Interviewer: The target is a fibronectin type III-like domain-containing protein from Sordariomycetes.

Target sequence: MTQESFLVNLQTNVSVTSKNPPIISVSVKNTHSSEVATILKWESPLDPAALALGLVSVIPAGTTEPIRINALKISRAMPPGSESLVTLGPGESATNTLELREPIVPGSVWASGDPATVWLSGRWMAVWLGLTKDDLQKDMQKLQAVGAGVGSLIGRWESNKVLI

Starting binder: MYYEIELDVNIGDLSEEKYEKFKEFLKENYGLEEPDDYKVTFEIRGPDEEEALEKIEEILKILF

Computed backbone of the complex, before any changes:
Amino acid sequence: MTQESFLVNLQTNVSVTSKNPPIISVSVKNTHSSEVATILKWESPLDPAALALGLVSVIPAGTTEPIRINALKISRAMPPGSESLVTLGPGESATNTLELREPIVPGSVWASGDPATVWLSGRWMAVWLGLTKDDLQKDMQKLQAVGAGVGSLIGRWESNKVLI
Amino acid sequence: MYYEIELDVNIGDLSEEKYEKFKEFLKENYGLEEPDDYKVTFEIRGPDEEEALEKIEEILKILF
């Protein structure tokens, strides 16, 4: 298996946890049968700041274009700490929960009675194939190389779309 | 017309009082729950320059 092909095994899924207040659950599953991977949460589906980073897209009912949601660029202190890493063995998942509340998403989006379309997308900043969080904590050079593409995979990700 | 305005804030440089006010602003307006020592850049975008400047003035009022 090539390293580029592995990222297709990291499946991002969004589900609706609540419509009022509007809450979604975002999961990442490692669907590979045998390989372990460690994911940097930063700018991933698992980032607690995913909403603030502008990773969420919303198309209100009866419209065709995503609304403009104000977003931040966040520059985090290097190197990433252990809390920013998630190790997924074969078949394992991790989740993130996001509330799409005012003023971030205007309440008018939810008021029409017809559902809006919601999904997430972004780029993996770093995915280390065959390495655990413990392995990476012992190898500071790999953690310091985030974004340089050395020893880690980088690529696009996109979730399914949900109606809310 | 489309205006994009970037405002860089190094959260680690804020006084304790300003840090707490700014942290609440980020939580309330952007959903950023657990700010650490990092830099935040605001990308305030819109078709109206006056609207963009009003948003920046709101942020500056917190910081200064």
């Amino acid at each position: 298996m090539t390293q580029e092909s592995f990222l297709v095994n990291l499946q991002t899924n969004v589900s609706v946890t609540s419509k009022n207040p509007p809450i979604i659950s975002v999961s990442v599953k490692n669907t590979h049968s045998s390989e372990v991977a460690t994911i940097l949460k930063w700018e991933s589906p698992l980032d607690p700041a995913a909403l603030a980073l502008g990773l969420v897209s919303v198309i209100p009912a009866g419209t065709t274009e995503p609304i403009r949601i104000n977003a931040l660029k966040i520059s985090r202190a290097m190197p990433p700490g252990s809390e920013s890493l998630v190790t997924l063995g074969p078949g394992e998942s991790a989740t993130n929960t996001l509330e799409l509340r005012e003023p971030i998403v205007p309440g008018s989006v939810w008021a029409s009675g017809d559902p809006a379309t919601v999904w997430l997308s972004g780029r993996w900043m770093a995915v280390w194939l065959g390495l655990t969080k413990d392995d990476l904590q012992k190898d500071m050079q790999k953690l310091q190389a985030v974004g340089a593409g050395v020893g880690s995979l980088i690529g696009r990700w996109e979730s399914n779309k949900v109606l809310i | 017309m489309y205006y994009e305005i970037e405002l860089d804030v190094n959260i680690g440089d804020l006084s304790e009082e300003k840090y707490e006010k700014f942290k609440e602003f980020l939580k309330e307006n952007y959903g950023l729950e657990e700010p650490d020592d990092y830099k935040v850049t605001f990308e305030i975008r819109g078709p109206d320059e006056e609207e963009a400047l009003e948003k920046i003035e709101e942020i500056l009022k917190i910081l200064f």

All structures and binding outcomes here are computed, not measured.

What happens when the binder takes tyrosine 38 to leucine and lysine 55 to arginine?

Designer: Predicted binding is reduced. In strand 2, Tyr38 rests against target Ile74 and Arg76, while Lys55 in helix 2 only grazes target Asn70. Losing the ring may matter, but the mutant cannot be placed reliably.

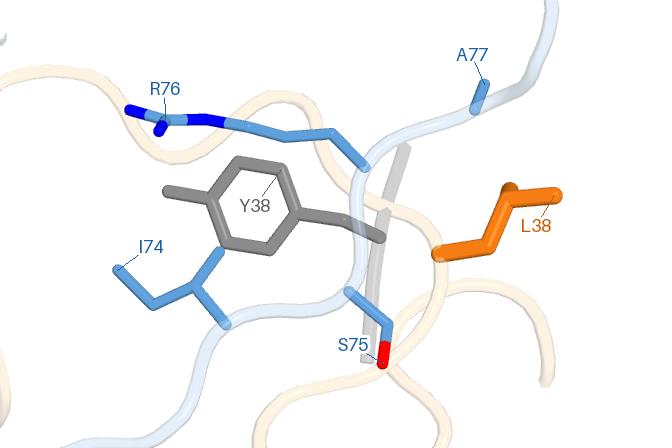
Tyrosine 38 to leucine near target Ile74 and Arg76, with the old side chain gray, the new orange and target residues blue. Dashes in these pictures mark polar contacts in a single prediction; the discussion ignores those that don't recur across predictions.

Interviewer: And leucine 32 to threonine with valine 40 to isoleucine?

Designer: The pair is predicted to be harmful. Loop residue Leu32 meets target Ala49, Ala52 and Ile74, and Val40 in strand 2 meets target Leu72. Small, polar threonine may suit this greasy patch poorly, though the mutant's position is uncertain.

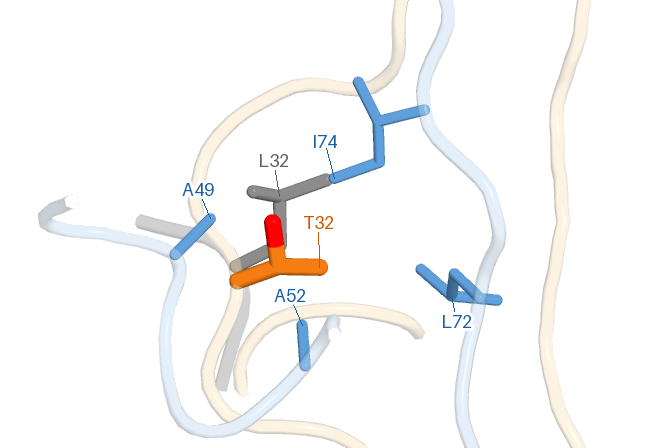
Leucine 32 to threonine, overlaid on the parent pose, near target Ala49, Ala52 and Ile74.

Interviewer: Serine 15 to aspartate and arginine 45 to tyrosine?

Designer: This mutant is inferior by the score. Loop residue Ser15 has no lasting target contact, and Arg45 in strand 2 merely brushes target Arg68 and Asn70. With no dependable mutant pose, the loss is unexplained.

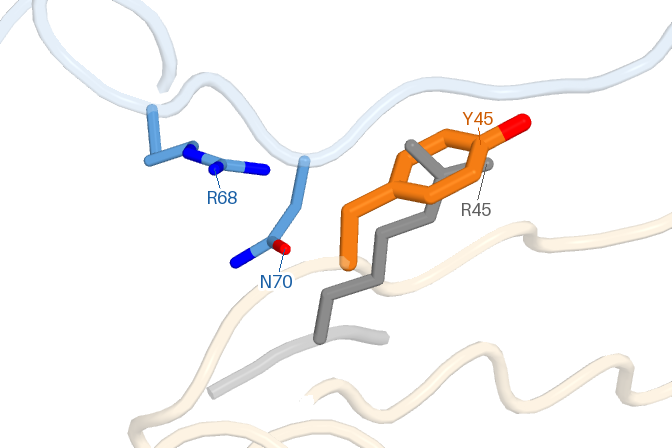
Arginine 45 to tyrosine near target Arg68 and Asn70.

Interviewer: What about aspartate 37 to valine and glutamate 43 to isoleucine?

Designer: Predicted binding is greatly improved, and this becomes the parent sequence. In the loop, Asp37 hardly reaches target Ala77, whereas Val37 settles against target Ile74. In strand 2, Ile43 still touches target Lys73, but gives up glutamate's salt bridge to it and a backbone hydrogen bond to target Ala71. Nonpolar packing may outweigh those losses, though neither swap is isolated.

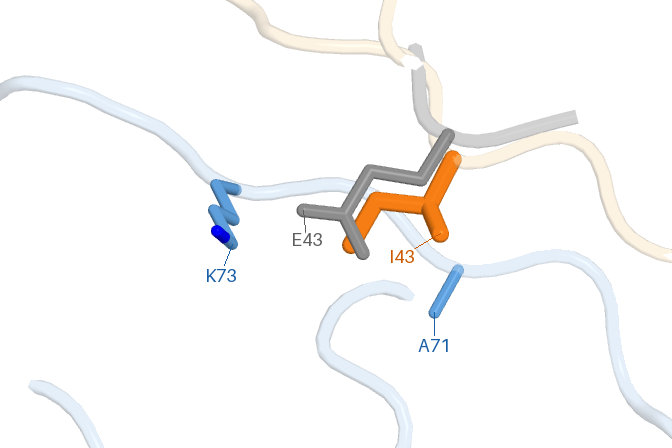
Glutamate 43 to isoleucine near target Ala71 and Lys73.

Interviewer: Glutamate 28 to glycine with lysine 39 to isoleucine?

Designer: Together they reduce predicted binding. Position 28 in helix 1 loses its backbone hydrogen bond to target Arg101, perhaps because flexible glycine loosens the helix. In strand 2, Ile39 keeps lysine's contacts with target Ser75.

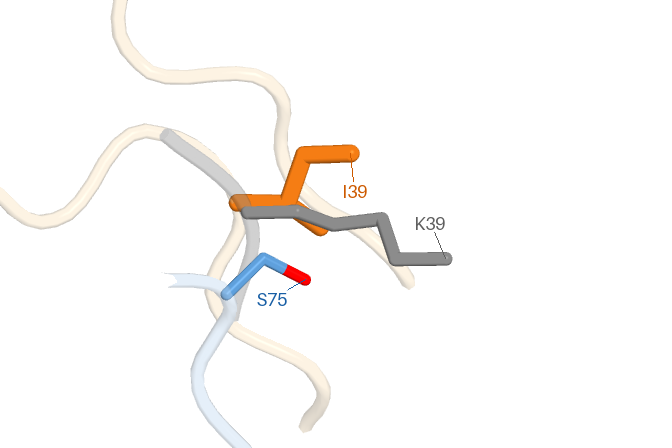
Lysine 39 to isoleucine near target Ser75.

Interviewer: How about leucine 32 to asparagine and lysine 55 to asparagine?

Designer: That is predicted to be very harmful. Leu32 sits against target Ile74, but Asn32 only skims it and target Ala49. Position 55 remains peripheral, so a polar amide at the hydrophobic patch is the likelier cause.

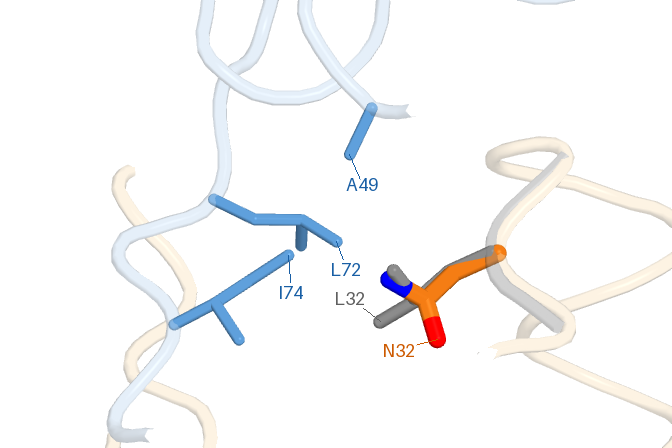
Leucine 32 to asparagine near target Ala49, Leu72 and Ile74.

Interviewer: Take glutamate 6 to aspartate, leucine 32 to tryptophan, glutamate 34 to serine and isoleucine 43 to glutamate.

Designer: By the score, it is inferior. Trp32 reaches target Ala49 and Leu72 as well as Ile74, and Glu43 regains its salt bridge. However, two other bridges vanish: Glu6 in strand 1 to target Lys73, and loop residue Glu34 to target Arg76. Those losses, or removing Ile43, may mask any benefit from the ring.

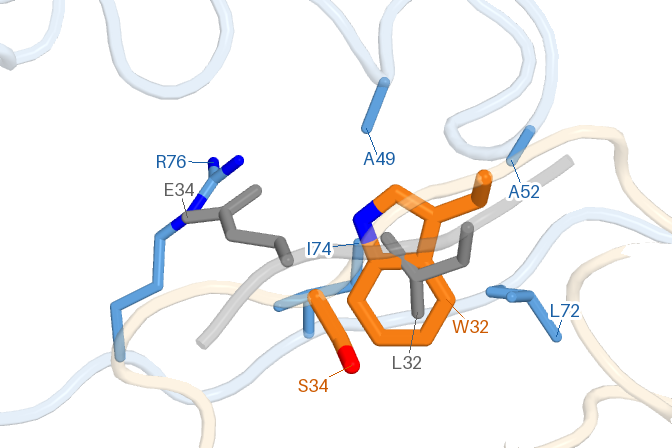
Leucine 32 to tryptophan and glutamate 34 to serine near target Leu72, Ile74 and Arg76.

Interviewer: Isoleucine 43 to leucine and arginine 45 to glutamine?

Designer: Predicted binding is essentially unchanged, so the parent sequence stays. Leu43 trades packing against target Lys73 for a backbone hydrogen bond with target Ala71. Gln45 gains one to target Asn70, while binder Lys27 loses one to target Arg101. These changes may cancel.

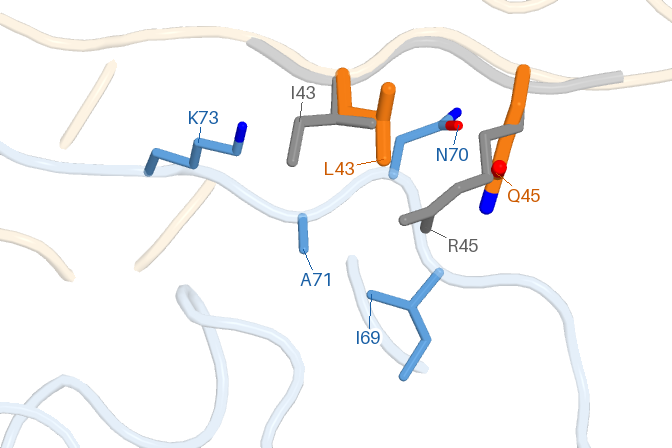
Isoleucine 43 to leucine and arginine 45 to glutamine near target Asn70, Ala71 and Lys73.

Interviewer: And valine 37 to isoleucine with tyrosine 38 to proline?

Designer: They are predicted to be harmless, but are not kept. Ile37 preserves the contact with target Ile74. Proline, lacking an amide hydrogen, loses the backbone bond to target Ser75, yet still lies against target Arg76 and Ala77, which may suffice.

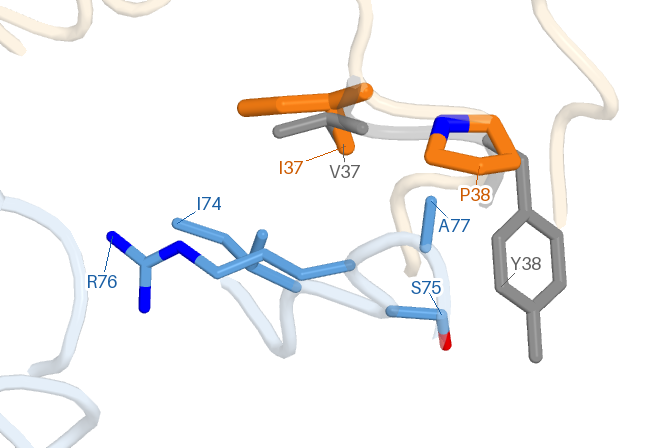
Tyrosine 38 to proline and valine 37 to isoleucine near target Ile74 through Ala77.

Interviewer: Tyrosine 30 to phenylalanine and leucine 32 to phenylalanine?

Designer: This mutant is superior by the score and becomes the parent sequence. In helix 1, Phe30 keeps target Asn70 and Leu72 and adds Ala71. Phe32 extends from target Ile74 to Ala49 and Leu72. Two nonpolar rings plausibly cover this hydrophobic surface more fully.

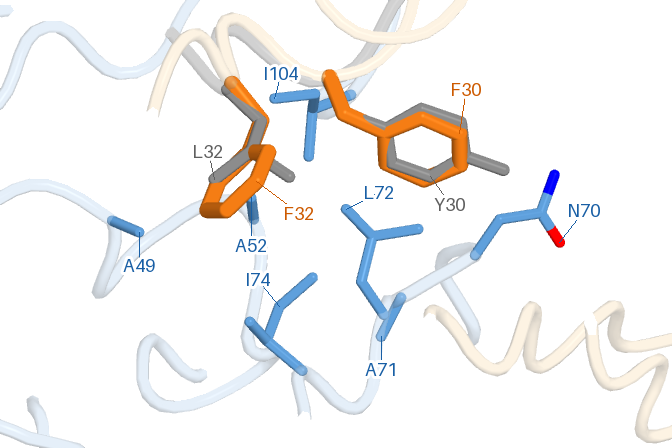
Tyrosine 30 to phenylalanine and leucine 32 to phenylalanine near target Ala49, Leu72 and Ile74.

Interviewer: What of phenylalanine 30 to tyrosine with arginine 45 to glutamate?

Designer: Predicted binding is reduced. Tyr30 exchanges target Asn70 and Ala71 for Ala52. In this parent, Arg45 lies against target Arg68 despite their like charges, and hydrogen bonds to target Ile69 and Asn70. Glu45 scarcely reaches that arginine, so packing may matter more than charge here.

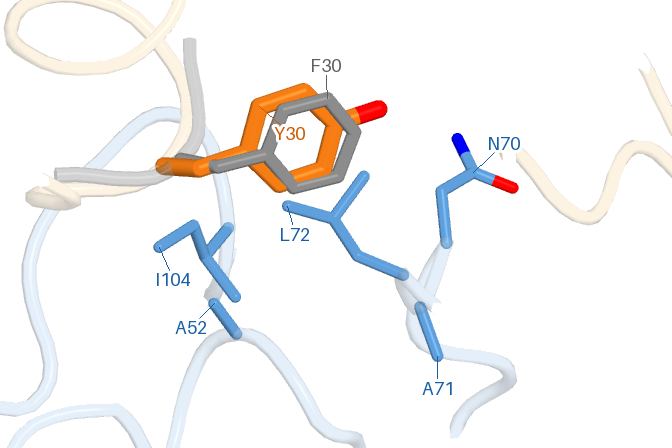
Phenylalanine 30 to tyrosine near target Ala52, Asn70 and Leu72.

Interviewer: Consider glutamate 6 to glycine, aspartate 36 to asparagine, valine 37 to leucine and lysine 39 to isoleucine.

Designer: The combination is far inferior by the score. Positions 36, 37 and 39 keep their contacts, but Gly6 loses the salt bridge to target Lys73, and binder Phe30 shifts off target Asn70 and Ala71. Glycine may also destabilize strand 1.

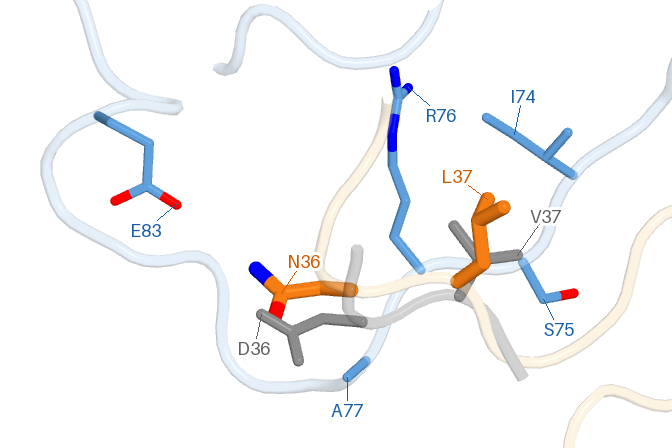
Aspartate 36 to asparagine and valine 37 to leucine near target Ile74 and Ala77.

Interviewer: Glutamate 6 to valine, glutamate 28 to leucine, glycine 31 to glutamate and glutamate 34 to leucine?

Designer: These sharply reduce predicted binding. Loop residue Glu31 gains a salt bridge to target Arg101, but Leu28 loses its backbone bond there, and the bridges to target Lys73 and Arg76 disappear. One new charge pair apparently cannot compensate.

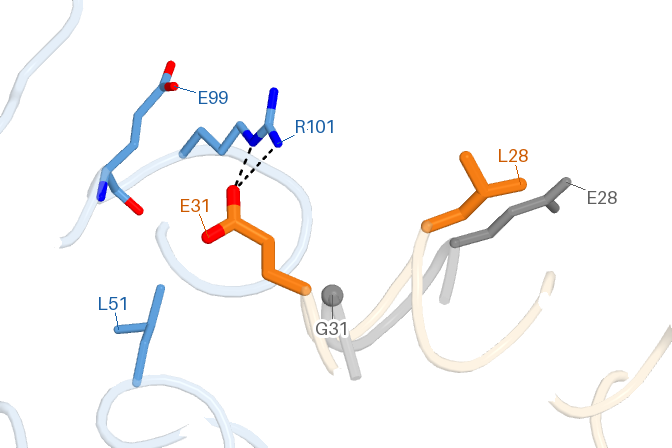
Glycine 31 to glutamate and glutamate 28 to leucine near target Arg101.

Interviewer: Phenylalanine 30 to glutamate and valine 37 to lysine?

Designer: The pair is predicted to be very harmful. Position 30 leaves target Asn70, Ala71 and Leu72, position 37 leaves target Ile74, and the binder sits differently. Burying charges against nonpolar side chains is probably too costly.

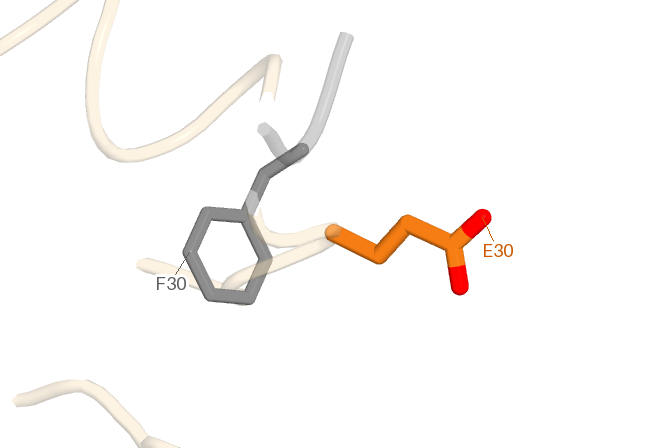
Phenylalanine 30 to glutamate, with the old binder overlaid on the new pose.

Interviewer: And isoleucine 5 to alanine, phenylalanine 25 to tyrosine, tyrosine 38 to aspartate and arginine 45 to tyrosine?

Designer: Predicted binding is improved, and all four enter the parent sequence. Tyr45 lies against target Arg68 and Ile69 without arginine's charge repulsion, and binder Tyr2 gains a hydrogen bond to target Arg68. Asp38 keeps its backbone bond to target Ser75 but leaves Arg76, while positions 5 and 25 stay off the interface. Tyr45 is a plausible contributor, but it also appears in an earlier, inferior mutant, so context probably matters.

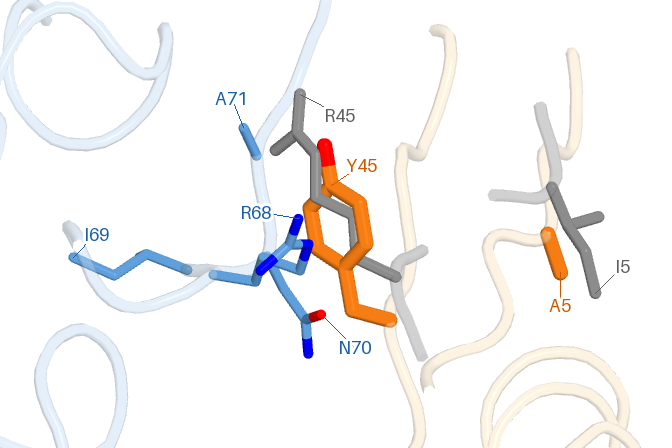
Arginine 45 to tyrosine and isoleucine 5 to alanine, with target Arg68 through Ala71.

Interviewer: Lysine 39 to histidine and leucine 53 to lysine?

Designer: That mutant is inferior by the score. His39 keeps the backbone bond to target Ser75, but binder Val37 and Val40 lose target Ile74. Position 53 in helix 2 has no lasting target contact either way, so any effect there is probably indirect.

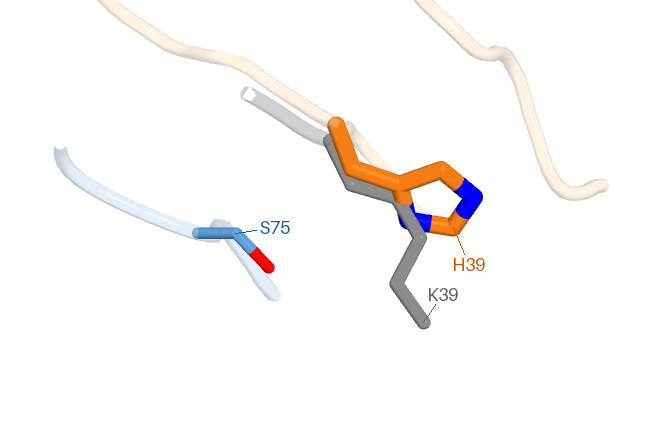
Lysine 39 to histidine near target Ser75.

Interviewer: Which design comes out best overall?

Designer: The parent sequence carrying Ala5, Tyr25, Phe30, Phe32, Val37, Asp38, Ile43 and Tyr45. Its predicted binding is greatly improved over the start, with a confidently modelled interface.

Final binder: MYYEAELDVNIGDLSEEKYEKFKEYLKENFGFEEPDVDKVTFIIYGPDEEEALEKIEEILKILF

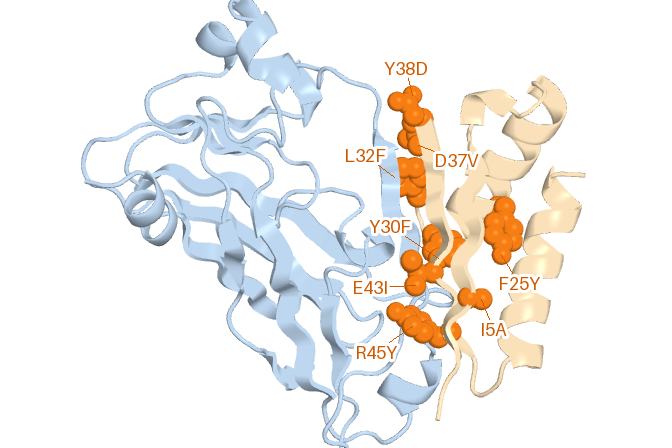
The final complex, with the target pale blue, the binder pale orange and side chains that differ from the start as orange spheres.

Interviewer: What does this target want from a binder?

Designer: The predictions favor backbone pairing of binder residues 36 to 45 along target Asn70 to Ala77, with nonpolar cover over target Leu72 and Ile74. On the binder, that means aromatic rings at 30 and 32 and valine or isoleucine at 37, supported by Leu26, Val40 and Phe42. They also favor an aliphatic residue at 43, possibly tyrosine at 45, glutamate at 34 facing target Arg76, and a helix 1 backbone that reaches target Arg101.

They disfavor small polar residues at binder position 32, charges at 30 and 37, and glycine at 6 or 28. Because the swaps come in groups, each single-position preference remains an inference.